# Mutating a minibinder against a GFA family protein

The target is a GFA family protein from Rhodobacterales.

Target sequence: MSRSVTASCHCGAVRIRATLRGDHLLPSRCTCSFCRRRQAGNVSADLGSLEILSGESALRLYQFGSQTAAHYFCGTCGIYTHHKRRSDPTEIGINIGCIDGAEPWQFEPMPWNDGINHPSDASD

Starting binder sequence: DFYRELGLSPRVVRRAYRLLREAGEPEAAEHLLMFIRNAERAARAGNRRMARRFYEAARRLLIEMFGEENFEELVRLARQ

Modelled complex:
């Protein structure tokens, strides 16, 4: 059975809702250059279920490399809320730290996906 | 070594992965593999404490998904 979650940035301007790809919160982190700096745990949800409940005008987009992935954050408080994955255009990742009712420390140890050797994340 | 004590032989892991995917739980299936890979990486680096923590996380995931009785059955069947 799919699980719906709501999430928000720190200041409250951006609020979203989405349906998880499963019944459980299973956050993980990526080791790629960008993600190692952000250090957010992400849970997987369906892009088609994403609703921007408020704050669409405050959302900002960051992309790099192939620009297949799209990283969204609140332009007011800077908090990353979600991103579109490059590996699956129907999947989004949601920052576990933004999910209402989630306590990120309860999910440690979070596993890390290897993103260091991915061609789109390569740097000199 | 730790994985044997926790019932996480490669055969158990492969069977659990297939069962999770067949049950419509592909995210849990991939998460299982992420825990195992992280445990193996830690073990190769000599970090036995972290390797154990990741193996324990994998075991907790399987018990949550299958229940303790079904997990123990999976372990028993893999030893045959």
């Amino acid at each position: 059975m799919s699980r719906s979650v709501t999430a928000s940035c720190h200041c409250g301007a951006v609020r979203i809702r989405a349906t998880l790809r499963g019944d459980h919160l299973l956050p993980s982190r990526c080791t790629c250059s960008f993600c190692r700096r952000r250090q957010a745990g992400n849970v997987s949800a369906d892009l088609g279920s994403l609703e921007i409940l408020s704050g669409e005008s405050a959302l900002r987009l960051y992309q790099f490399g192939s620009q297949t992935a799209a990283h969204y954050f609140c332009g007011t408080c800077g908090i990353y809320t979600h991103h579109k994955r490059r590996s699956d255009p129907t999947e989004i990742g949601i920052n576990i730290g933004c999910i209402d009712g989630a306590e990120p420390w309860q999910f440690e140890p979070m596993p890390w996906n290897d993103g260091i050797n991915h061609p789109s994340d390569a740097s000199d | 070594d730790f994985y044997r004590e926790l019932g996480l032989s490669p055969r158990v892991v492969r069977r659990a992965y297939r069962l999770l995917r067949e049950a419509g739980e592909p995210e849990a299936a991939e998460h299982l593999l992420m825990f195992i890979r992280n445990a193996e990486r830690a073990a190769r680096a000599g970090n036995r404490r972290m390797a154990r923590r990741f193996y324990e996380a994998a075991r907790r995931l399987l018990i949550e998904m299958f229940g303790e009785e079904n997990f123990e059955e999976l372990v028993r069947l893999a030893r045959q």

All structures and outcomes described here are model predictions, not experimental measurements.

## Design 1: H31V+R41K+R53E+M65Q

The predicted effect of H31V+R41K+R53E+M65Q on binding is strongly detrimental, so the starting binder remains the reference. The variant cannot be placed reliably on the target. Valine cannot make the hydrogen bond from binder His31 to the backbone of target Pro27, but that is only one possible cause among four mutations.

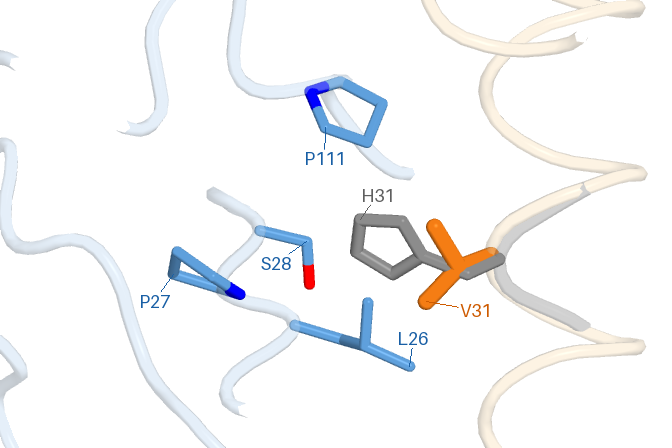
H31V overlaid on the earlier pose near target Leu26, Pro27, Ser28 and Pro111, with the old side chain gray, the new one orange and target residues blue. In every panel, a dashed line is a polar contact in that particular model; only those that persist from model to model count as bonds in the text.

## Design 2: H31Y

The H31Y variant's affinity is estimated to be higher, and it becomes the reference. Like histidine, this helix 3 tyrosine lies against target Leu26, Pro27 and Pro111 and hydrogen-bonds to the Pro27 backbone. Its larger ring may cover this nonpolar patch better, although binder Met34 and Glu64 lose contact with target Ser28 and His24, respectively.

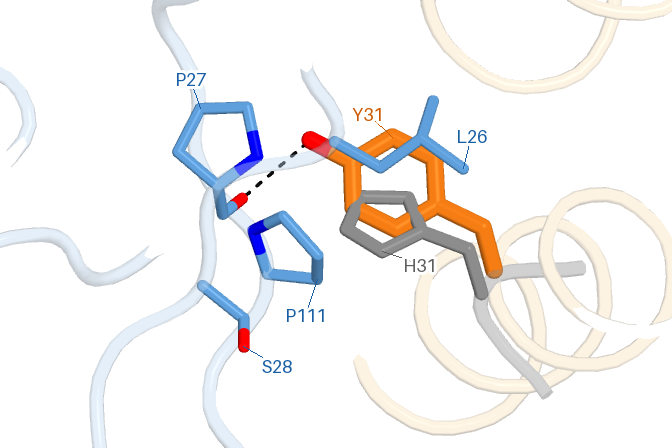
H31Y beside target Leu26, Pro27, Ser28 and Pro111.

## Design 3: M34L

Binding after M34L is predicted to be stronger, and the mutation is carried forward. One turn along helix 3, leucine keeps methionine's contacts with target Pro111 and Asn113. Binder Phe54 now reaches Pro111 too, while binder Asn38 stops leaning on target Trp112. The less flexible leucine may cost less to hold in place.

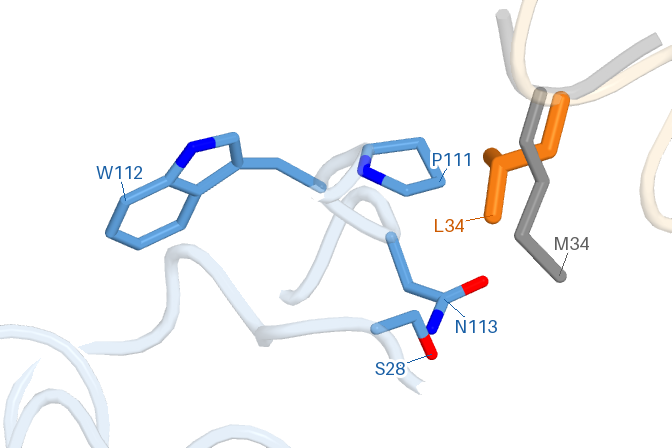
M34L with target Ser28, Pro111, Trp112 and Asn113.

## Design 4: Y31F

Y31F has a detrimental effect on modelled binding and is dropped. Phenylalanine still covers target Leu26, Pro27 and Pro111, but has no hydroxyl to donate to the Pro27 backbone. This clean comparison suggests that the hydrogen bond contributes alongside the ring.

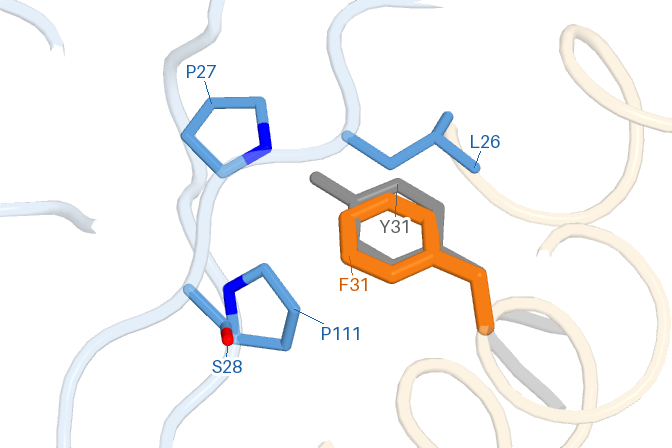
Y31F beside target Leu26, Pro27, Ser28 and Pro111.

## Design 5: R53H

The R53H variant's estimated affinity is far below that of the reference. Arg53, on binder helix 4, rests against target Pro109, whereas histidine finds no lasting partner. Binder Phe54 also loses target Pro111. The shorter side chain probably cannot reach far enough to support this edge of the interface.

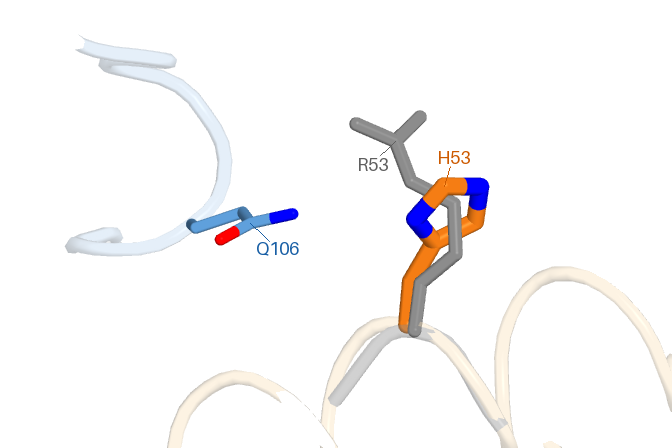
R53H near target Gln106, with the old binder overlaid on the new pose.

## Design 6: A28H+F35K+A57S+M65Y

Binding after A28H+F35K+A57S+M65Y is predicted to be much weaker, with no dependable docking arrangement. In the reference, binder Phe35 and Ala57 meet target Pro111 and Pro109, respectively. Charged or polar replacements may suit those rings poorly, though added bulk at binder positions 28 and 65 could also be responsible.

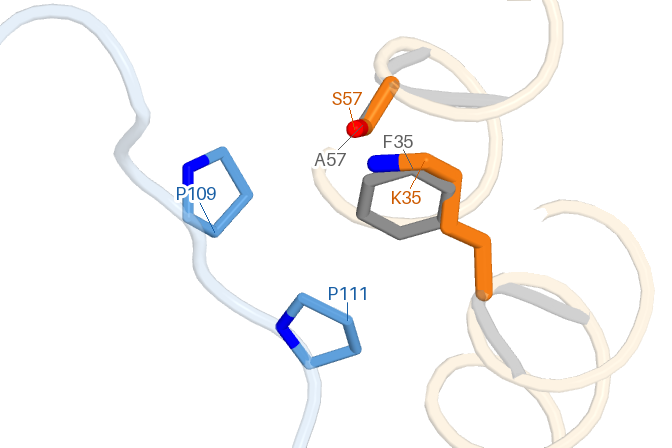
F35K and A57S overlaid on the earlier pose, with target Pro109 and Pro111.

## Design 7: F35L

The computed effect of F35L is roughly neutral, and the reference keeps Phe35. Leucine preserves the contact with target Pro111, and binder Phe54 gains one with target Met110. Covering this side of the proline apparently does not require an aromatic ring.

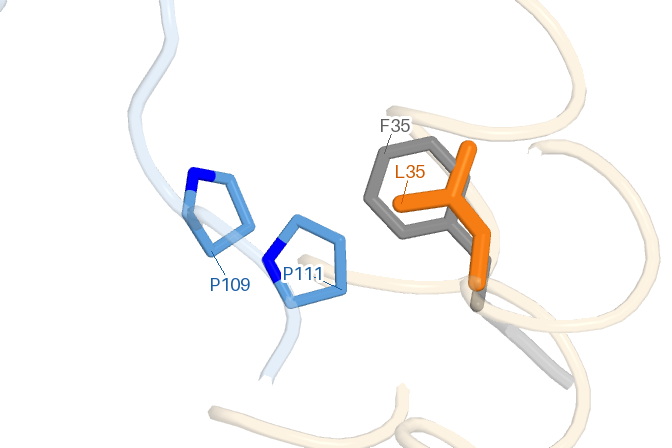
F35L with target Pro109 and Pro111.

## Design 8: R53M

The R53M variant's affinity is estimated to be lower than the reference's. Methionine lies against target Pro109 as arginine does, so the contacts do not explain the loss. Arginine's positive charge may help near target Glu108, although no salt bridge is established.

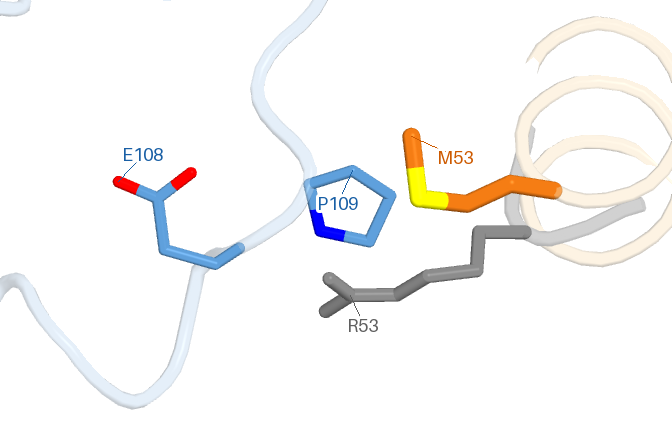
R53M beside target Glu108 and Pro109.

## Design 9: E27L

Modelled binding after E27L is weaker. On binder helix 3, glutamate and leucine both contact target Arg21. I would suspect the loss of a negative charge beside that arginine, since the contacts themselves are unchanged.

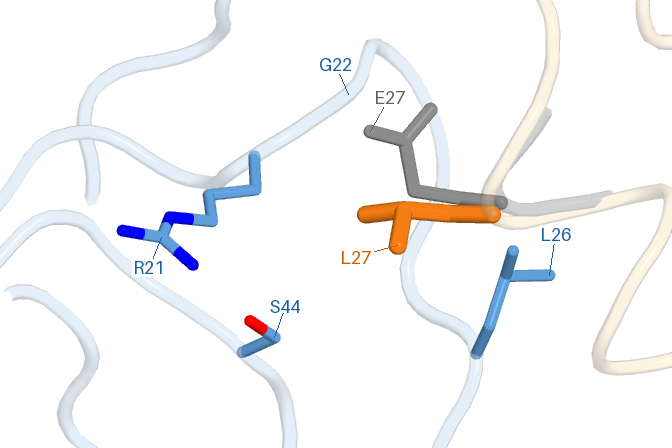
E27L with target Arg21, Gly22, Leu26 and Ser44.

## Design 10: N38D

The predicted effect of N38D is detrimental. On helix 3, aspartate retains both the contact with target Pro111 and hydrogen bonding to the target Trp112 backbone, but binder Phe54 loses Pro111. A carboxylate may be costlier to shield from water here than a neutral amide.

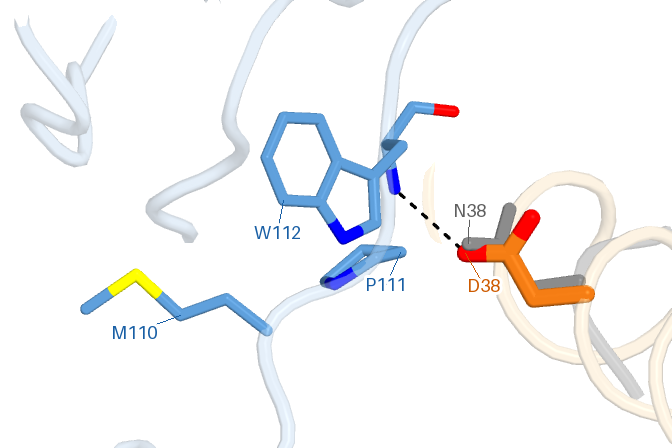
N38D beside target Met110, Pro111 and Trp112.

## Design 11: Y31E

The Y31E variant's estimated affinity is far lower than the reference's. Glutamate still meets target Leu26 and Pro111 but gives up both packing and hydrogen bonding at Pro27, and binder Phe54 loses Pro111. Replacing a ring with a charge on this nonpolar patch probably compounds the damage.

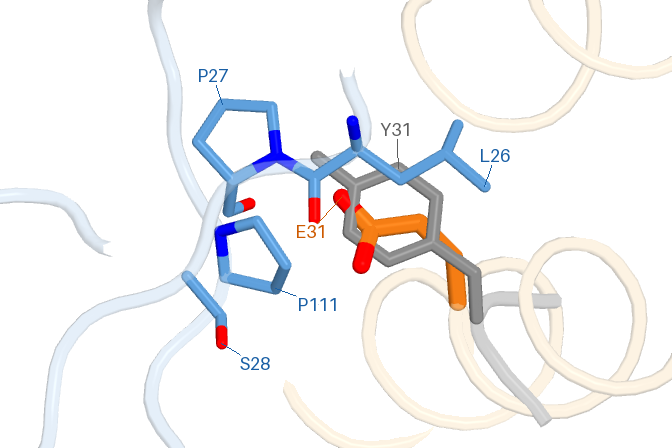
Y31E with target Leu26, Pro27, Ser28 and Pro111.

## Design 12: E25G+E27G+Y31H+F35L

Binding after E25G+E27G+Y31H+F35L is computed to be weaker. The binder sheds a like charge near target Asp23 at loop position 25, but Gly27 loses target Arg21, and His31 here neither contacts nor bonds to target Pro27. Since F35L alone is about neutral, suspicion falls on the other three, which cannot be separated.

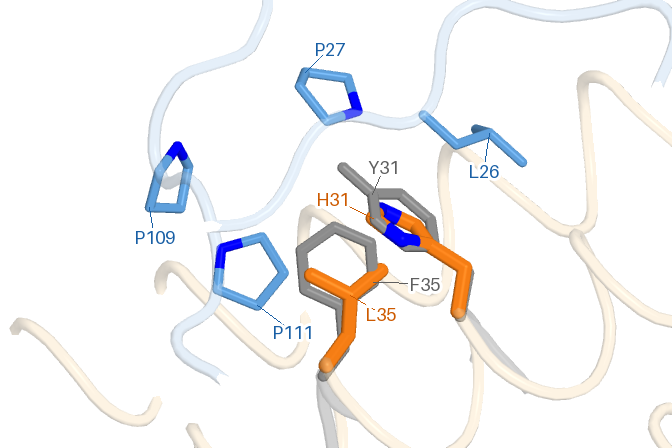
Y31H and F35L with target Leu26, Pro27, Pro109 and Pro111.

## Design 13: Y3F+F35Y+I36V+M65L

The predicted effect of Y3F+F35Y+I36V+M65L is favorable, and all four mutations enter the reference. Binder Tyr35 stays against target Pro111 and adds a hydrogen bond to the target Pro109 backbone. Elsewhere in the binder, Leu65 keeps methionine's contact with target His24, Phe54 loses Pro111, and positions 3 and 36 have no persistent target contact before or after. The new bond is a plausible explanation, but no design isolates it.

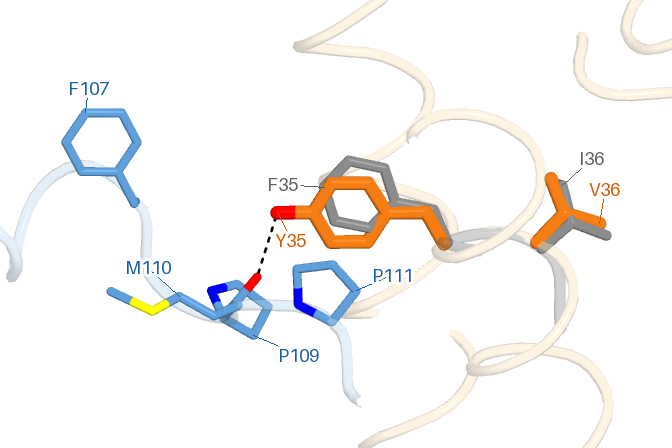
F35Y and I36V with target Phe107, Pro109, Met110 and Pro111.

## Design 14: E25N+L34N+Y35L+N38H

The E25N+L34N+Y35L+N38H variant's affinity is estimated to be lower than the new reference's. It loses the hydrogen bonds from binder Tyr35 to target Pro109 and from binder Glu25 to target His24. Binder Asn34 bonds to target Asn113 but no longer lies against it or Trp112, while binder His38 preserves asparagine's contacts. Together, the losses seem to outweigh the new bond and the contacts gained elsewhere with target Met110 and His24.

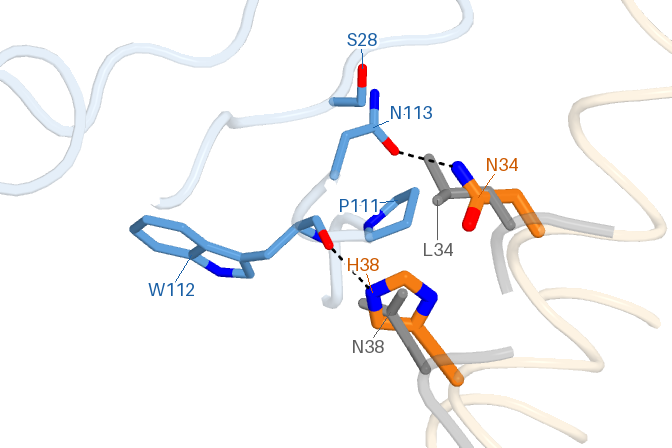
L34N and N38H with target Ser28, Pro111, Trp112 and Asn113.

## Design 15: E27I+L34Y+R53Q+A57Q

Predicted binding after E27I+L34Y+R53Q+A57Q is much weaker, and the binder's placement becomes uncertain. Larger side chains at binder positions 34 and 57 could crowd target Pro111 and Pro109. The charges at positions 27 and 53 also disappear, so no single cause stands out.

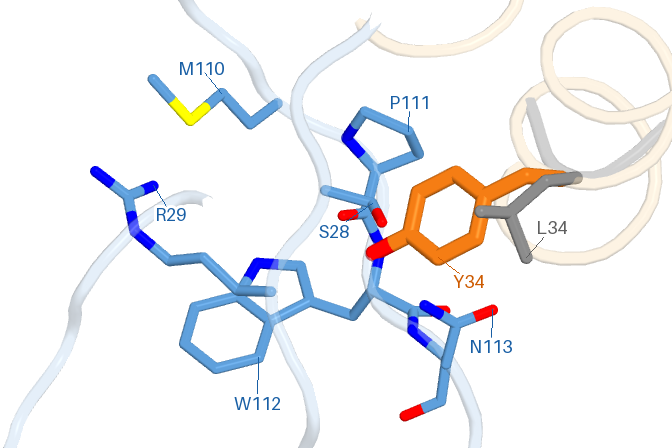
L34Y overlaid on the earlier pose, with target Ser28, Arg29 and Met110 through Asn113.

## Design 16: L34M

L34M has a detrimental effect on computed binding. Methionine keeps target Pro111 and Asn113 but exchanges Trp112 for Ser28. Leucine is now preferred in two backgrounds, which suggests that its compact, branched shape fits this stretch of target loop better.

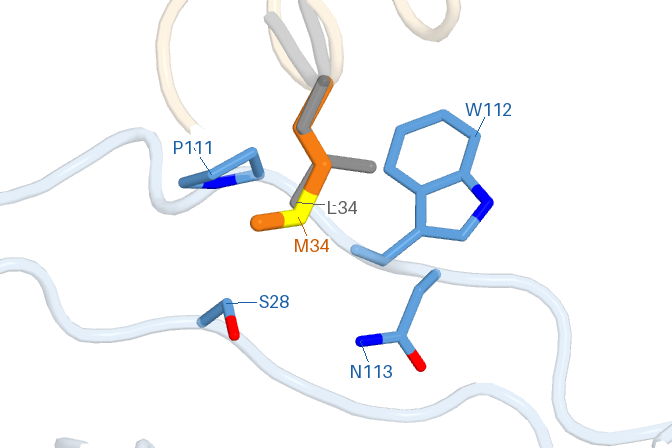
L34M beside target Ser28, Pro111, Trp112 and Asn113.

## Design 17: Y31W

The Y31W variant's estimated affinity falls far below the reference's. Tryptophan keeps tyrosine's contacts, including the bond to the target Pro27 backbone, and even adds target Ser28, while binder Leu34 loses target Trp112. The bulky indole may disturb neighboring packing, but the contacts hardly account for so large a drop.

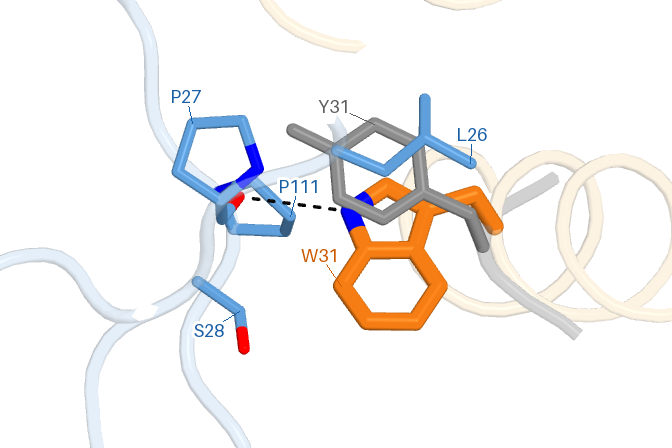
Y31W with target Leu26, Pro27, Ser28 and Pro111.

## Design 18: Y31P+R41Y+R53L+F54Y

Binding after Y31P+R41Y+R53L+F54Y is expected to be much weaker, and no trustworthy complex emerges. Proline removes binder Tyr31's ring and hydroxyl and may distort helix 3. Binder Arg53 and Phe54, both against target Pro109, change too, as does Arg41, which only grazes target Asp114, so the blame cannot be assigned.

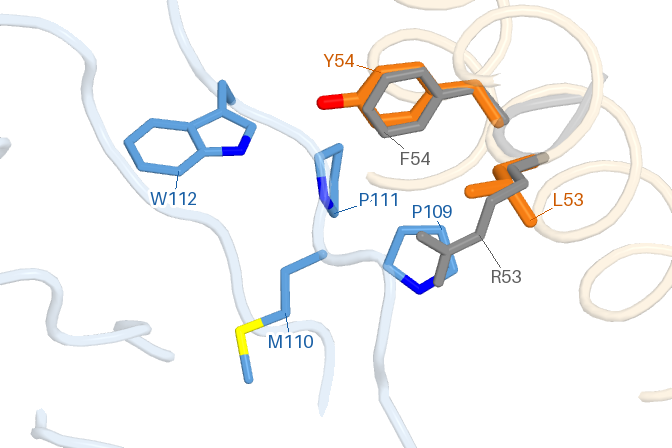
F54Y and R53L overlaid on the earlier pose, with target Pro109 through Trp112.

## Design 19: N38R+R53N+F54M+L61A

The predicted effect of N38R+R53N+F54M+L61A is strongly detrimental, leaving the binding geometry unresolved. The mutations replace the amide bonded to target Trp112, two side chains against target Pro109, and a leucine that brushes target Leu26. Several supports may fail together.

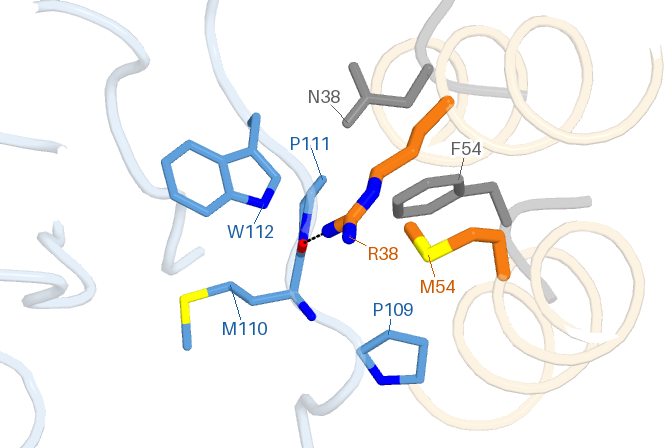
F54M and N38R with target Pro109 through Trp112.

## The final design: Y3F+H31Y+M34L+F35Y+I36V+M65L

Design 13 is the best overall. It is predicted to bind far better than the starting binder, and its interface is modelled with confidence.

Final binder sequence: DFFRELGLSPRVVRRAYRLLREAGEPEAAEYLLLYVRNAERAARAGNRRMARRFYEAARRLLIELFGEENFEELVRLARQ

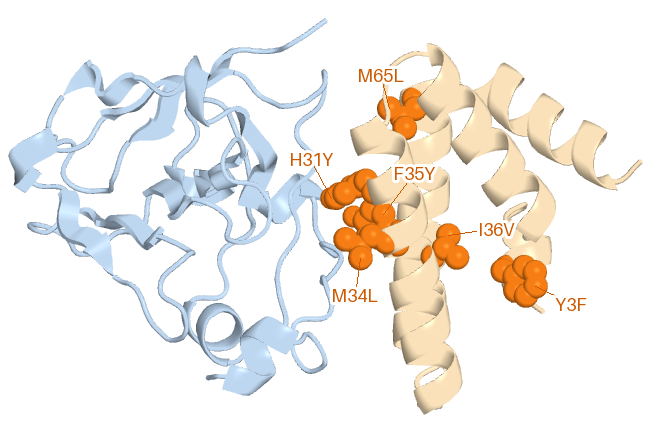
The final complex, with the target pale blue, the binder pale orange and side chains that differ from the start as orange spheres.

## What this target wants from a binder

The predictions favor a binder that covers the target's loop prolines, Pro27, Pro109 and Pro111, while offering neutral hydrogen-bonding groups to the nearby backbone. Binder helix 3 does most of this, with positions 31, 34, 35 and 38 all converging on target Pro111.

At binder position 31, tyrosine is preferred, apparently for combining a suitably sized ring with a bond to target Pro27. Position 34 favors leucine over methionine, and position 38 favors asparagine over aspartate beside the target Trp112 backbone. Position 35 accepts phenylalanine or leucine about equally. Tyrosine there adds a bond to target Pro109, though its benefit is seen only alongside other mutations.

Around this center, the predictions favor keeping binder Glu27 beside target Arg21 and binder Arg53 against target Pro109. Binder Phe54 and Ala57 also cover that proline, and Leu65 meets target His24, but none of these three is tested alone.

The models disfavor acidic residues at binder positions 31 and 38, tryptophan at 31, and loss of charge at 27 or 53. Keeping or adding contacts is not enough, since the side chain's size and charge also appear to matter.